# Nanobody substitutions against ribonucleotide reductase stimulatory protein

The nanobody covered a surface of helices and loops on the ribonucleotide reductase stimulatory protein of Lactobacillales, where aromatic and aliphatic side chains lay among polar and charged ones. All structures and outcomes here were computed, and none was measured in an experiment.

Target sequence: MKVVYFTVTGQTRRFVKKLAVSDPYEIDGIDPEHEVNEPFVLIVPSYSDPAITEPVDEFLSYGTNSKNLKGIVGNGNRNFAELFIITAKELAHKYQKPIIYAFEFNGTPRDVENFRKAVKKLES

Starting nanobody: QLQLVESGGGLVQAGGSMRLSCAASGSISYYIMGWHRQAPGKQRELVAAIKNKFTYYDDSVKGRFTISRDNTKNTVYLQMNSLKVEDTAVYYCARAGPFGNMPEYWGQGTQVTVSS

Predicted complex (target, then binder):
């Protein structure tokens, strides 16, 4: 499964490095219009201000990207309880895709294991 | 600087209802807004939160409390029904900052006292 991700502070990138997947794509905050021509999962950090994560929405609306999106993974700080992944919730609603996993900050070894399980379940 | 002012607290009998208001001095349109409470001798805890159509409620208040917002008035509400003595606390309004999903601005609080 292709991994696509966005990061503002590098926390999401640290998690993706722990996954040790081949050829992950980092959404470019300046030039997000890039087509991913295969099924993928999206890992996205959460912020209240939608302008911060606007490049993610621009990426998903470009070309066939929304069609190839199979699941969303959210990360953030556990403030405001389950709204800690508010950006993932908003994108999942807009594009009608499932949230398959959530973790805090750059994730733990258990988060890596659980992410892999969630992706396998999505592929079956 | 953003200011948050709570109102609507007071004394109410158990089983009663009360509506809290939180007036903001600036826009709340993008932000997570929350109600927290602090009972005597306890830590401040999140009660409810809202952004757009997404809401959260603590299990202790689900079905009894409703959070809502009016962005044109920059105001957030907490409708509290079927009040219990355990709901007695100072209630605080909070707003998240733009770069995080954590509370950055707090009101001064409004006392809610539920008598048996």
């Amino acid at each position: 499964m292709k991994v696509v991700y966005f990061t503002v502070t590098g926390q999401t990138r640290r998690f993706v490095k722990k996954l040790a997947v081949s050829d992950p794509y980092e959404i470019d905050g300046i030039d997000p219009e890039h087509e991913v021509n295969e099924p993928f999962v999206l890992i996205v950090p959460s912020y209240s201000d939608p302008a911060i994560t606007e490049p993610v929405d621009e990426f998903l609306s470009y070309g066939t990207n929304s069609k190839n999106l199979k699941g969303i993974v959210g990360n953030g700080n556990r403030n405001f309880a389950e709204l800690f992944i508010i950006t993932a919730k908003e994108l999942a609603h807009k594009y009608q895709k499932p949230i398959i996993y959530a973790f805090e900050f750059n994730g733990t070894p258990r988060d890596v294991e659980n992410f892999r399980k969630a992706v396998k379940k999505l592929e079956s | 600087q953003l200011q948050l002012v709570e109102s609507g607290g007071g004394l109410v009998q158990a089983g009663g209802s009360m509506r809290l208001s939180c007036a903001a001095s600036g826009s709340i349109s993008y932000y997570i807004m929350g109600w927290h409470r602090q009972a005597p001798g306890k830590q401040r805890e999140l009660v409810a939160a809202i952004k757009n159509k997404f809401t959260y409620y603590d299990d202790s208040v689900k079905g009894r409390f409703t959070i809502s917002r009016d962005n044109t008035k920059n105001t957030v509400y907490l409708q509290m029904n079927s009040l219990k003595v355990e709901d007695t606390a100072v209630y605080y309004c909070a707003r998240a900052g733009p770069f995080g999903n954590m509370p950055e601005y707090w009101g001064q609080g409004t006392q809610v006292t539920v008598s048996s």

Numbering is sequential along each chain and follows no antibody scheme. The target's helices contributed P50, I52, E82, L83, F84, I86, K89, E90 and H93 to the site, while its loops supplied S46 to D49, N77, N79 to A81, and F105. Each step made substitutions in the working design, the best nanobody up to that point.

## Step 1: A49D

Binder A49, in CDR2, rested against target F80. With aspartate there, the modelled interface deteriorated sharply. No reliable pose emerged, possibly because burying a charge against an aromatic ring is costly.

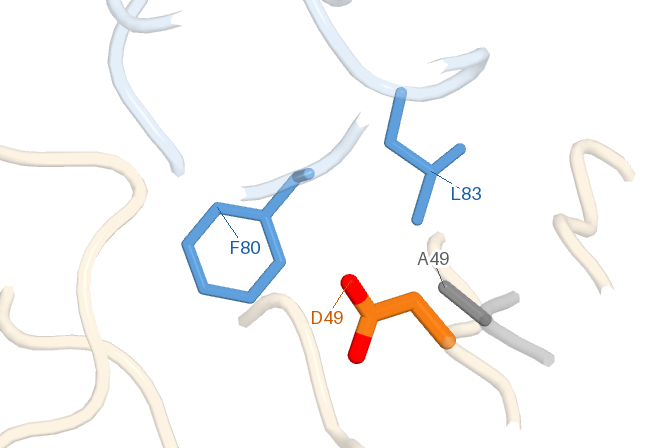
A49D near target F80 and L83, with the old side chain gray, the new one orange and target residues blue. The close-ups each come from a single predicted structure, whose polar contacts are dashed; the discussion ignores those that don't recur across predictions.

## Step 2: A49E

The same alanine beside target F80 became glutamate. The modelled interface deteriorated, though less than with aspartate, and the pose was again uncertain. Charge probably mattered more than size alone, since the longer acid did less harm.

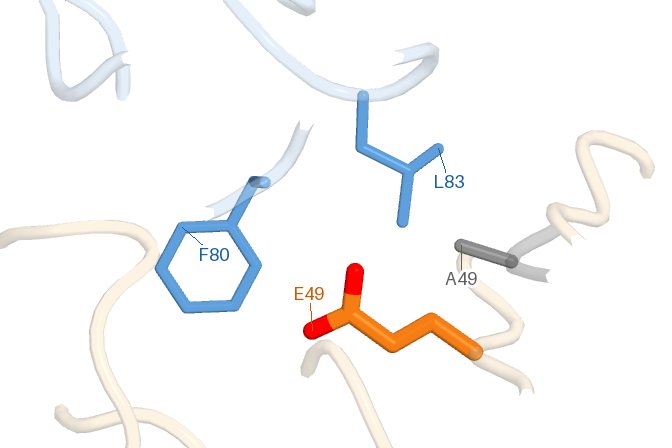
A49E beside target F80 and L83.

## Step 3: Y56R

Arginine replaced CDR2 residue Y56, which lay against target A81 and E82. A large deterioration of the modelled interface followed, leaving no dependable pose. Any attraction to target E82 apparently failed to make up for the lost ring.

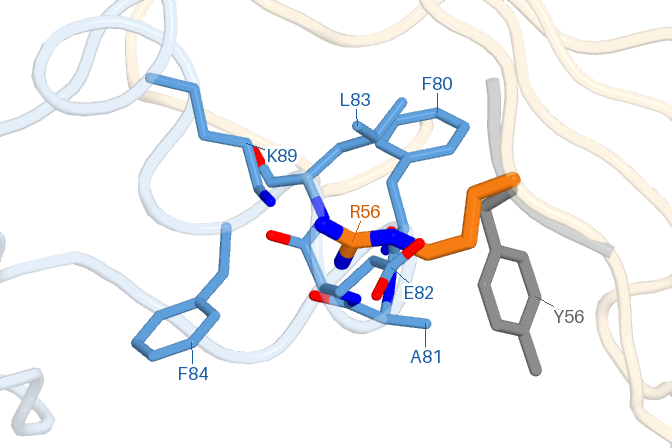
Y56R, laid onto the earlier design's pose, near target A81, E82 and L83.

## Step 4: N101F

In CDR3, N101 hydrogen-bonded to the backbone of target N77 and F84 and leaned on F84. Changing it to phenylalanine made the modelled interface deteriorate severely. The binder could not be placed with confidence, and a rigid ring may have been too bulky so near the target's backbone.

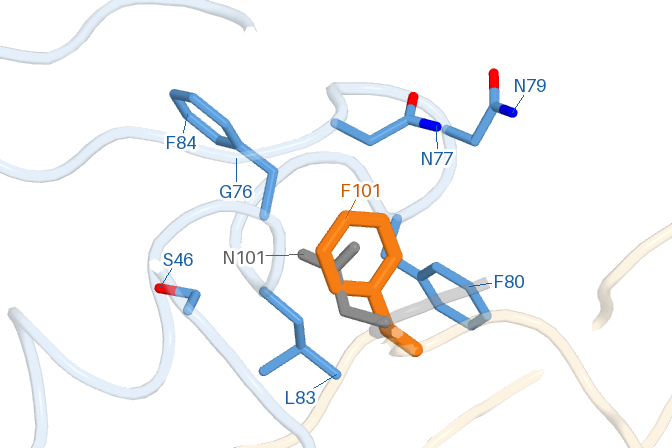
N101F among target N77, F80 and F84.

## Step 5: Y30V, F99L and N101D

This step changed CDR1 residue Y30, which touched target P50, and CDR3 residues F99, against target I52, and N101, bonded to the backbone of target N77 and F84. The modelled interface deteriorated, with no trustworthy pose. Losing aromatic packing or adding a charge could each have contributed.

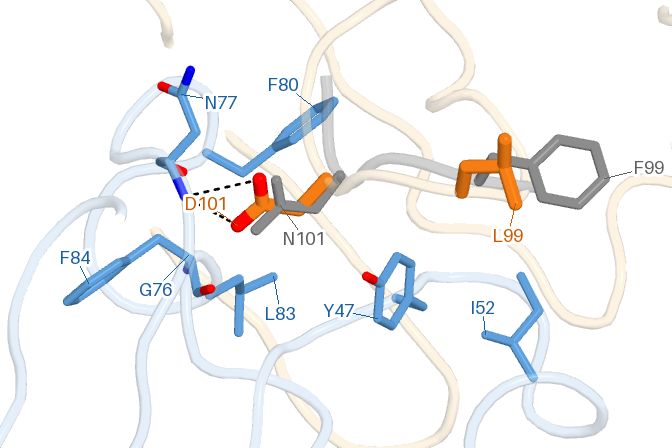
N101D and F99L with target I52, N77 and F84.

## Step 6: I32F, F54K and P98N

Before these substitutions, I32 in CDR1 met target F80, L83 and I86, and F54 in CDR2 lay along target I86, K89, E90 and H93. P98 in CDR3 only grazed target Y47 to D49 and I52. The modelled interface deteriorated greatly and the pose was unresolved. Crowding at binder position 32 and loss of the ring at 54 were plausible causes, but neither was isolated.

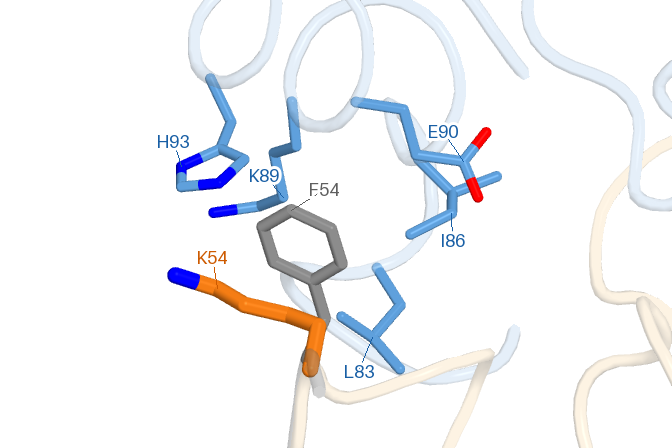
F54K, overlaid on the earlier design's pose, with target I86, K89, E90 and H93.

## Step 7: I50G

Glycine replaced I50, a CDR2 residue in marginal contact with target L83. The modelled interface improved, and I50G entered the working design. G50 remained at the edge of target L83, while binder Y31 gained packing against target S48 and binder N101 lost its bond to the backbone of target F84. The local contacts did not explain the gain; glycine may have let the loops settle differently.

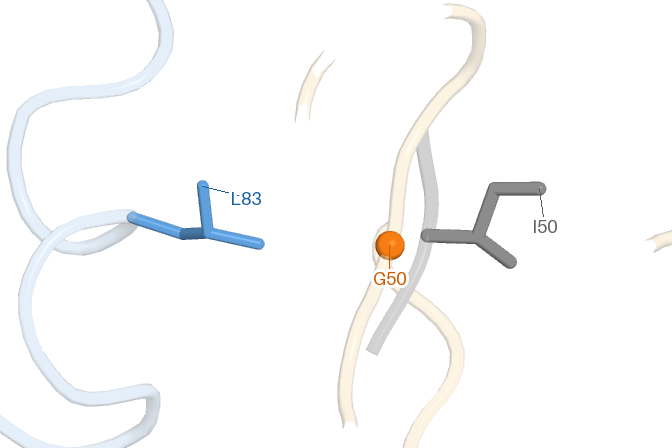
I50G next to target L83.

## Step 8: T55I, P98L and N101H

T55 in CDR2 skimmed target E82 and L83. In CDR3, P98 now shared a backbone hydrogen bond with target S48, and N101 touched target Y47 and bonded to the side chain and backbone of S48. Substituting all three made the modelled interface deteriorate steeply. No credible pose remained, so a poor fit of the histidine ring was only one possible cause.

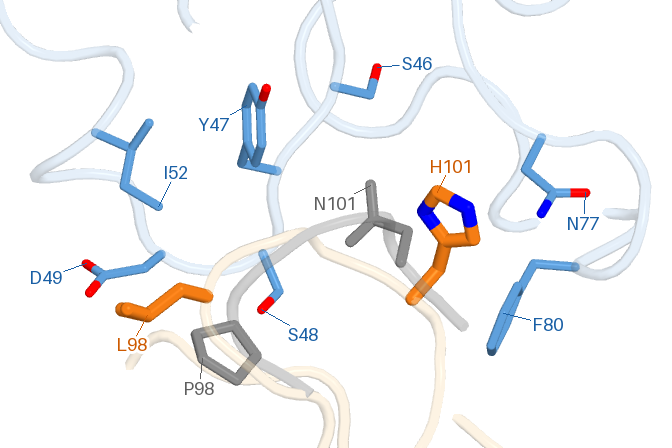
N101H and P98L near target Y47, S48 and D49.

## Step 9: Y30R

Y30, the CDR1 tyrosine against target P50, became arginine. The modelled interface deteriorated. R30 kept contact with target P50 and formed a salt bridge with target D49, which suggested that a ring against proline was worth more here than an ion pair.

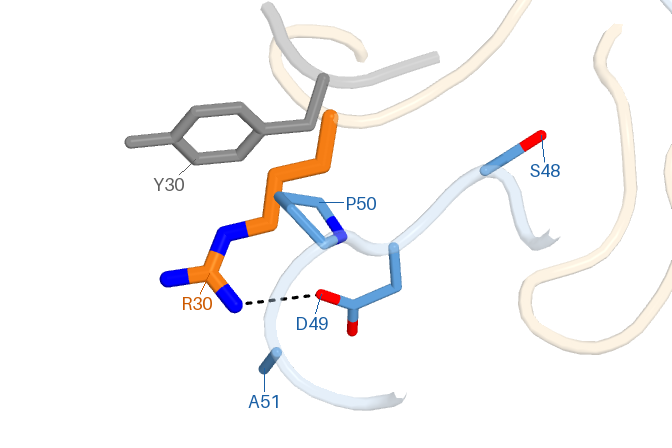
Y30R with target D49 and P50.

## Step 10: Y56S

Serine took the place of Y56, the CDR2 ring over target A81 and E82. The result was a deterioration of the modelled interface. S56 touched target L83 instead, binder P98 gained a backbone bond to target D49, and binder Y31 lost its packing on target S48. As with arginine, the missing flat aromatic surface was the likely cost.

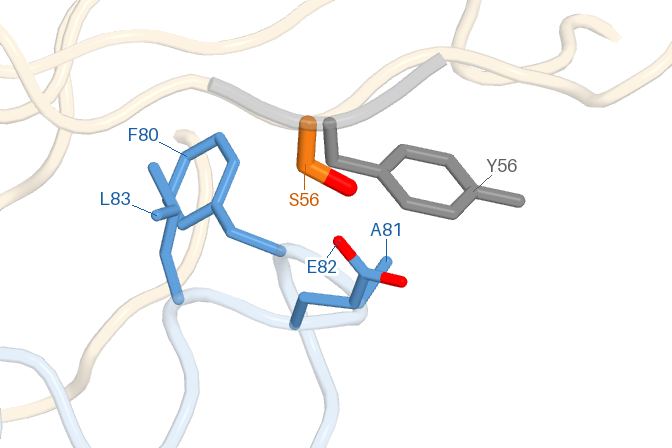
Y56S alongside target A81, E82 and L83.

## Step 11: F54Y, T55I and G97Y

These substitutions affected F54, on the target helix from I86 to H93, its CDR2 neighbour T55, just reaching target E82 and L83, and CDR3 residue G97, whose backbone bonded to target S48. The modelled interface deteriorated heavily, without a settled pose. A tyrosine in place of glycine might have distorted CDR3, though the CDR2 changes could not be excluded.

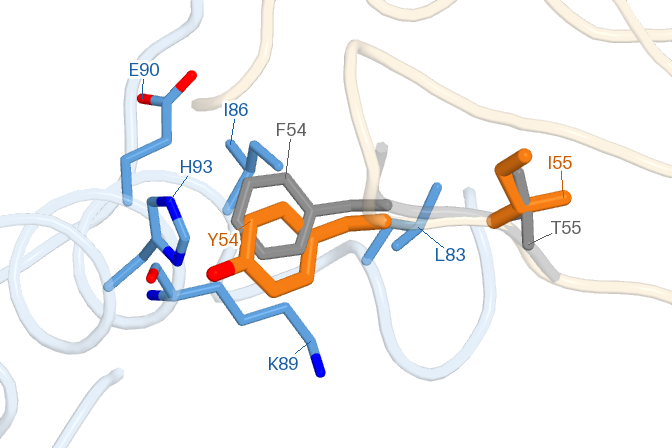
F54Y and T55I, placed on the earlier design's pose, near target L83, I86 and H93.

## Step 12: K53Y

K53 in CDR2 lay against target H93 and hydrogen-bonded to it. Tyrosine left the modelled interface essentially unchanged, and the working design kept lysine. Y53 preserved the packing without the hydrogen bond, hinting that the bond mattered little. Elsewhere, binder P98 gained a backbone bond to target D49 and binder F99 lost its packing against target Y47.

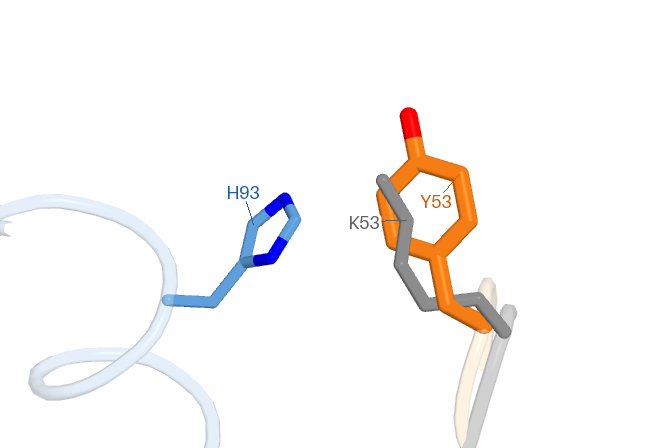
K53Y beside target H93.

## Step 13: N101T

Threonine replaced CDR3 residue N101, which touched target Y47 and bonded to target S48. The modelled interface deteriorated drastically, and the new contacts could not be established. Branching right next to the backbone may have suited this loop position poorly.

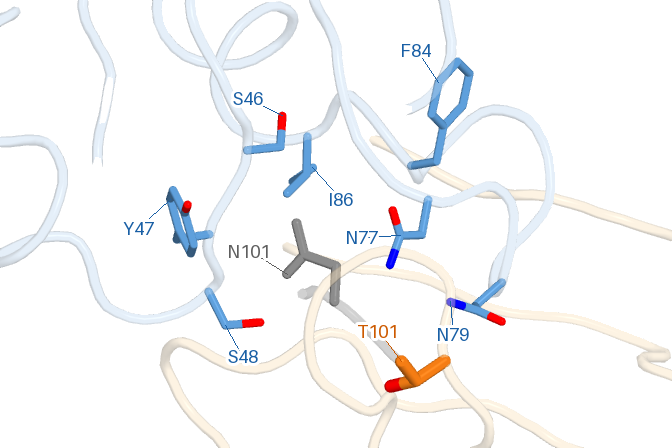
N101T, superimposed on the earlier design's pose, among target Y47, S48 and F84.

## Step 14: Y31S

Y31 in CDR1, resting on target S48, was shortened to serine. This made the modelled interface deteriorate. S31 scarcely reached target S48, and a new backbone bond between binder P98 and target D49 seemingly did not compensate for the lost packing.

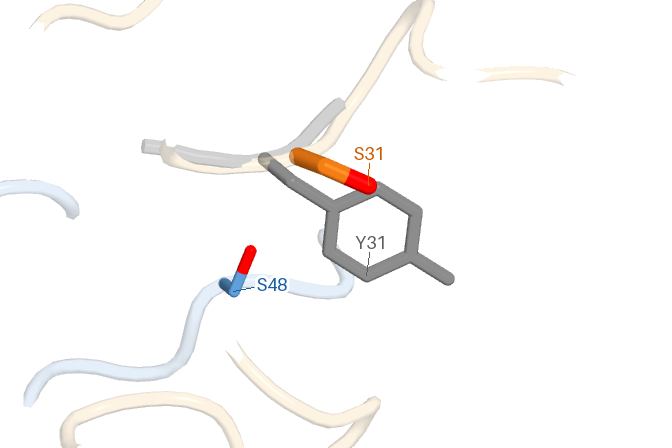
Y31S next to target S48.

## Step 15: K53I

CDR2 residue K53, still packed against and bonded to target H93, became isoleucine. The modelled interface improved, so K53I joined I50G in the working design. I53 kept only the packing on target H93. Tyrosine had also removed the charge without benefit, so the compact aliphatic shape probably made the difference.

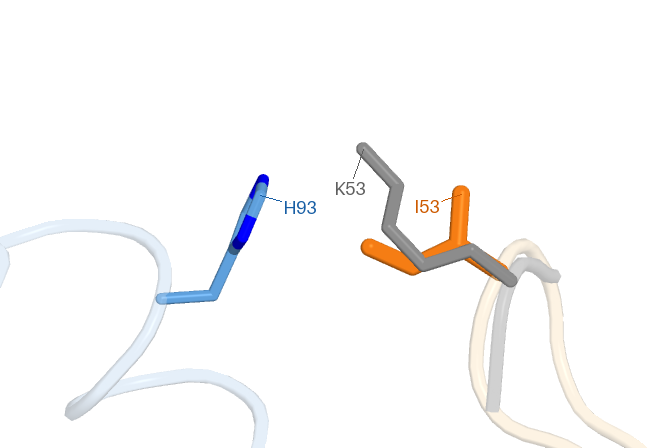
K53I beside target H93.

## Step 16: P98E, G100Y and N101L

Three CDR3 residues changed together. P98 shared a backbone bond with target S48, G100 brushed target Y47 and S48, and N101 was once more bonded to the backbone of target F84. The modelled interface improved greatly, and all three substitutions were carried forward.

L101 nestled against target S46, Y47, S48, F84 and I86. Y100 covered target N77 and F105, and its backbone bonded to target N79. E98 bonded to the backbone of target S48 and D49 and pressed against D49, despite their like charges. Broader packing by leucine and tyrosine plausibly outweighed that repulsion, although no substitution could be credited alone. Leucine, having neither a ring nor a branch beside the backbone, may have fitted where phenylalanine and threonine had not.

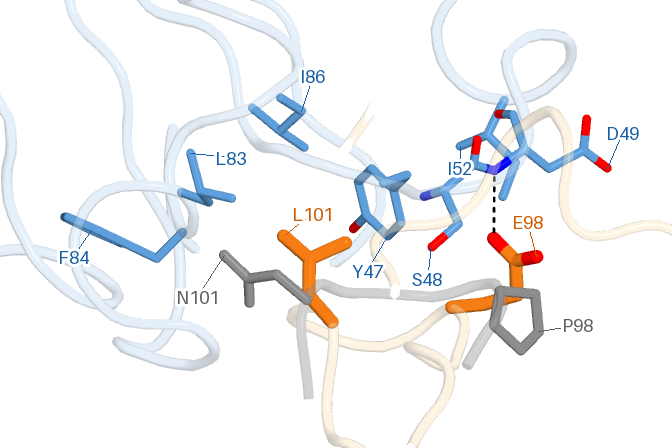
N101L and P98E with target Y47, S48, D49, F84 and I86.

## Step 17: R95Y

Tyrosine replaced R95, a CDR3 residue in only glancing contact with target F80. The modelled interface deteriorated sharply and yielded no reliable pose. So slight a contact did not explain the loss; the arginine may have supported the shape of CDR3.

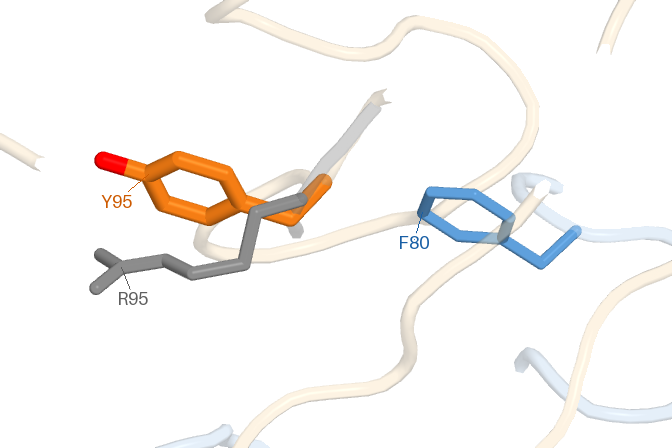
R95Y, laid onto the earlier design's pose, near target F80.

## Step 18: Y30G, Y56S and Y100D

A tyrosine was replaced in each CDR: Y30 on target P50, Y56 on target A81 to L83, and Y100 on target N77 and F105. The deterioration of the modelled interface was large. G30 and S56 hardly reached the target, D100 retained only the backbone bond to target N79, and binder P103 lost its packing on that residue. The combined loss of aromatic surface was the probable cause, consistent with the earlier result for Y56S alone.

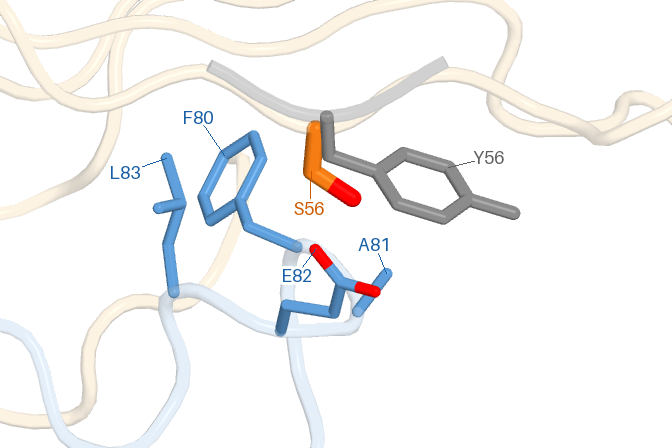
Y56S with target F80, A81, E82 and L83.

## Step 19: I32M

I32, the CDR1 residue against target F80, L83 and I86, became methionine. The modelled interface held about level, and isoleucine stayed. M32 met the same target residues. Binder E98 gained a backbone bond to target D49, and binder Y100 and L101 reached target Y47 and F80, respectively. Binder Y31 and L101 lost packing on target S48, as did binder K51 on target I86, so the shifts may have cancelled out.

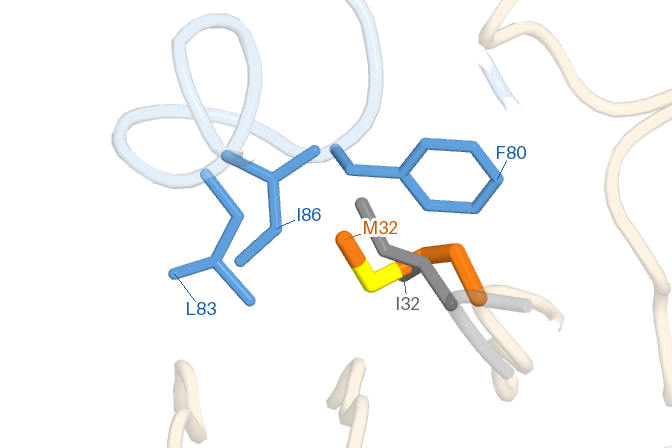
I32M among target F80, L83 and I86.

## The final design

The best-ranked variant carried I50G, K53I, P98E, G100Y and N101L, and its confidently modelled interface was greatly improved over the start.

Final nanobody: QLQLVESGGGLVQAGGSMRLSCAASGSISYYIMGWHRQAPGKQRELVAAGKNIFTYYDDSVKGRFTISRDNTKNTVYLQMNSLKVEDTAVYYCARAGEFYLMPEYWGQGTQVTVSS

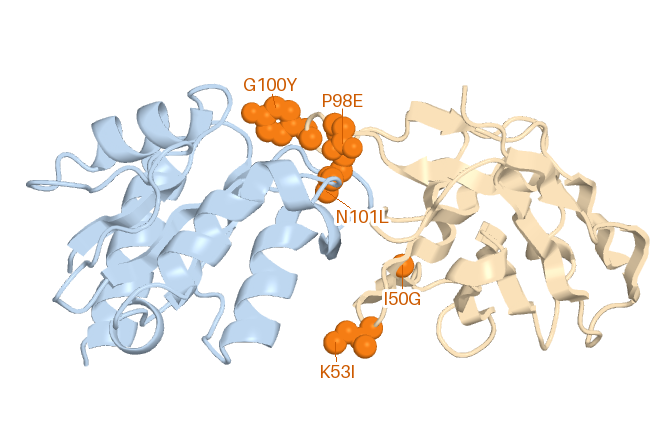
The whole final complex, with the target pale blue, the binder pale orange and side chains that differ from the start as orange spheres.

## What this target wants from a binder

The predictions favored nonpolar cover over target F80, L83, F84 and I86. Binder I32, L46, A49, A96 and P103 surrounded target F80, with methionine tolerated at 32, while binder L101 spanned from target S46 to F84 and I86. In CDR3, E98, Y100 and L101 were favored as a set.

Around that core, the predictions preferred tyrosines at binder positions 30, 31 and 56, glycine over isoleucine at 50, and isoleucine at 53 against target H93. Binder F54 lay along the target helix and binder K51 formed a salt bridge with target E90, though neither was varied alone.

The changes to avoid in the binder, by these predictions, were acids at 49, serine at 31 or 56, phenylalanine or threonine at 101, and tyrosine in place of R95. Trading a packed tyrosine for arginine near a target acid was disfavored at both 30 and 56, even where a salt bridge formed.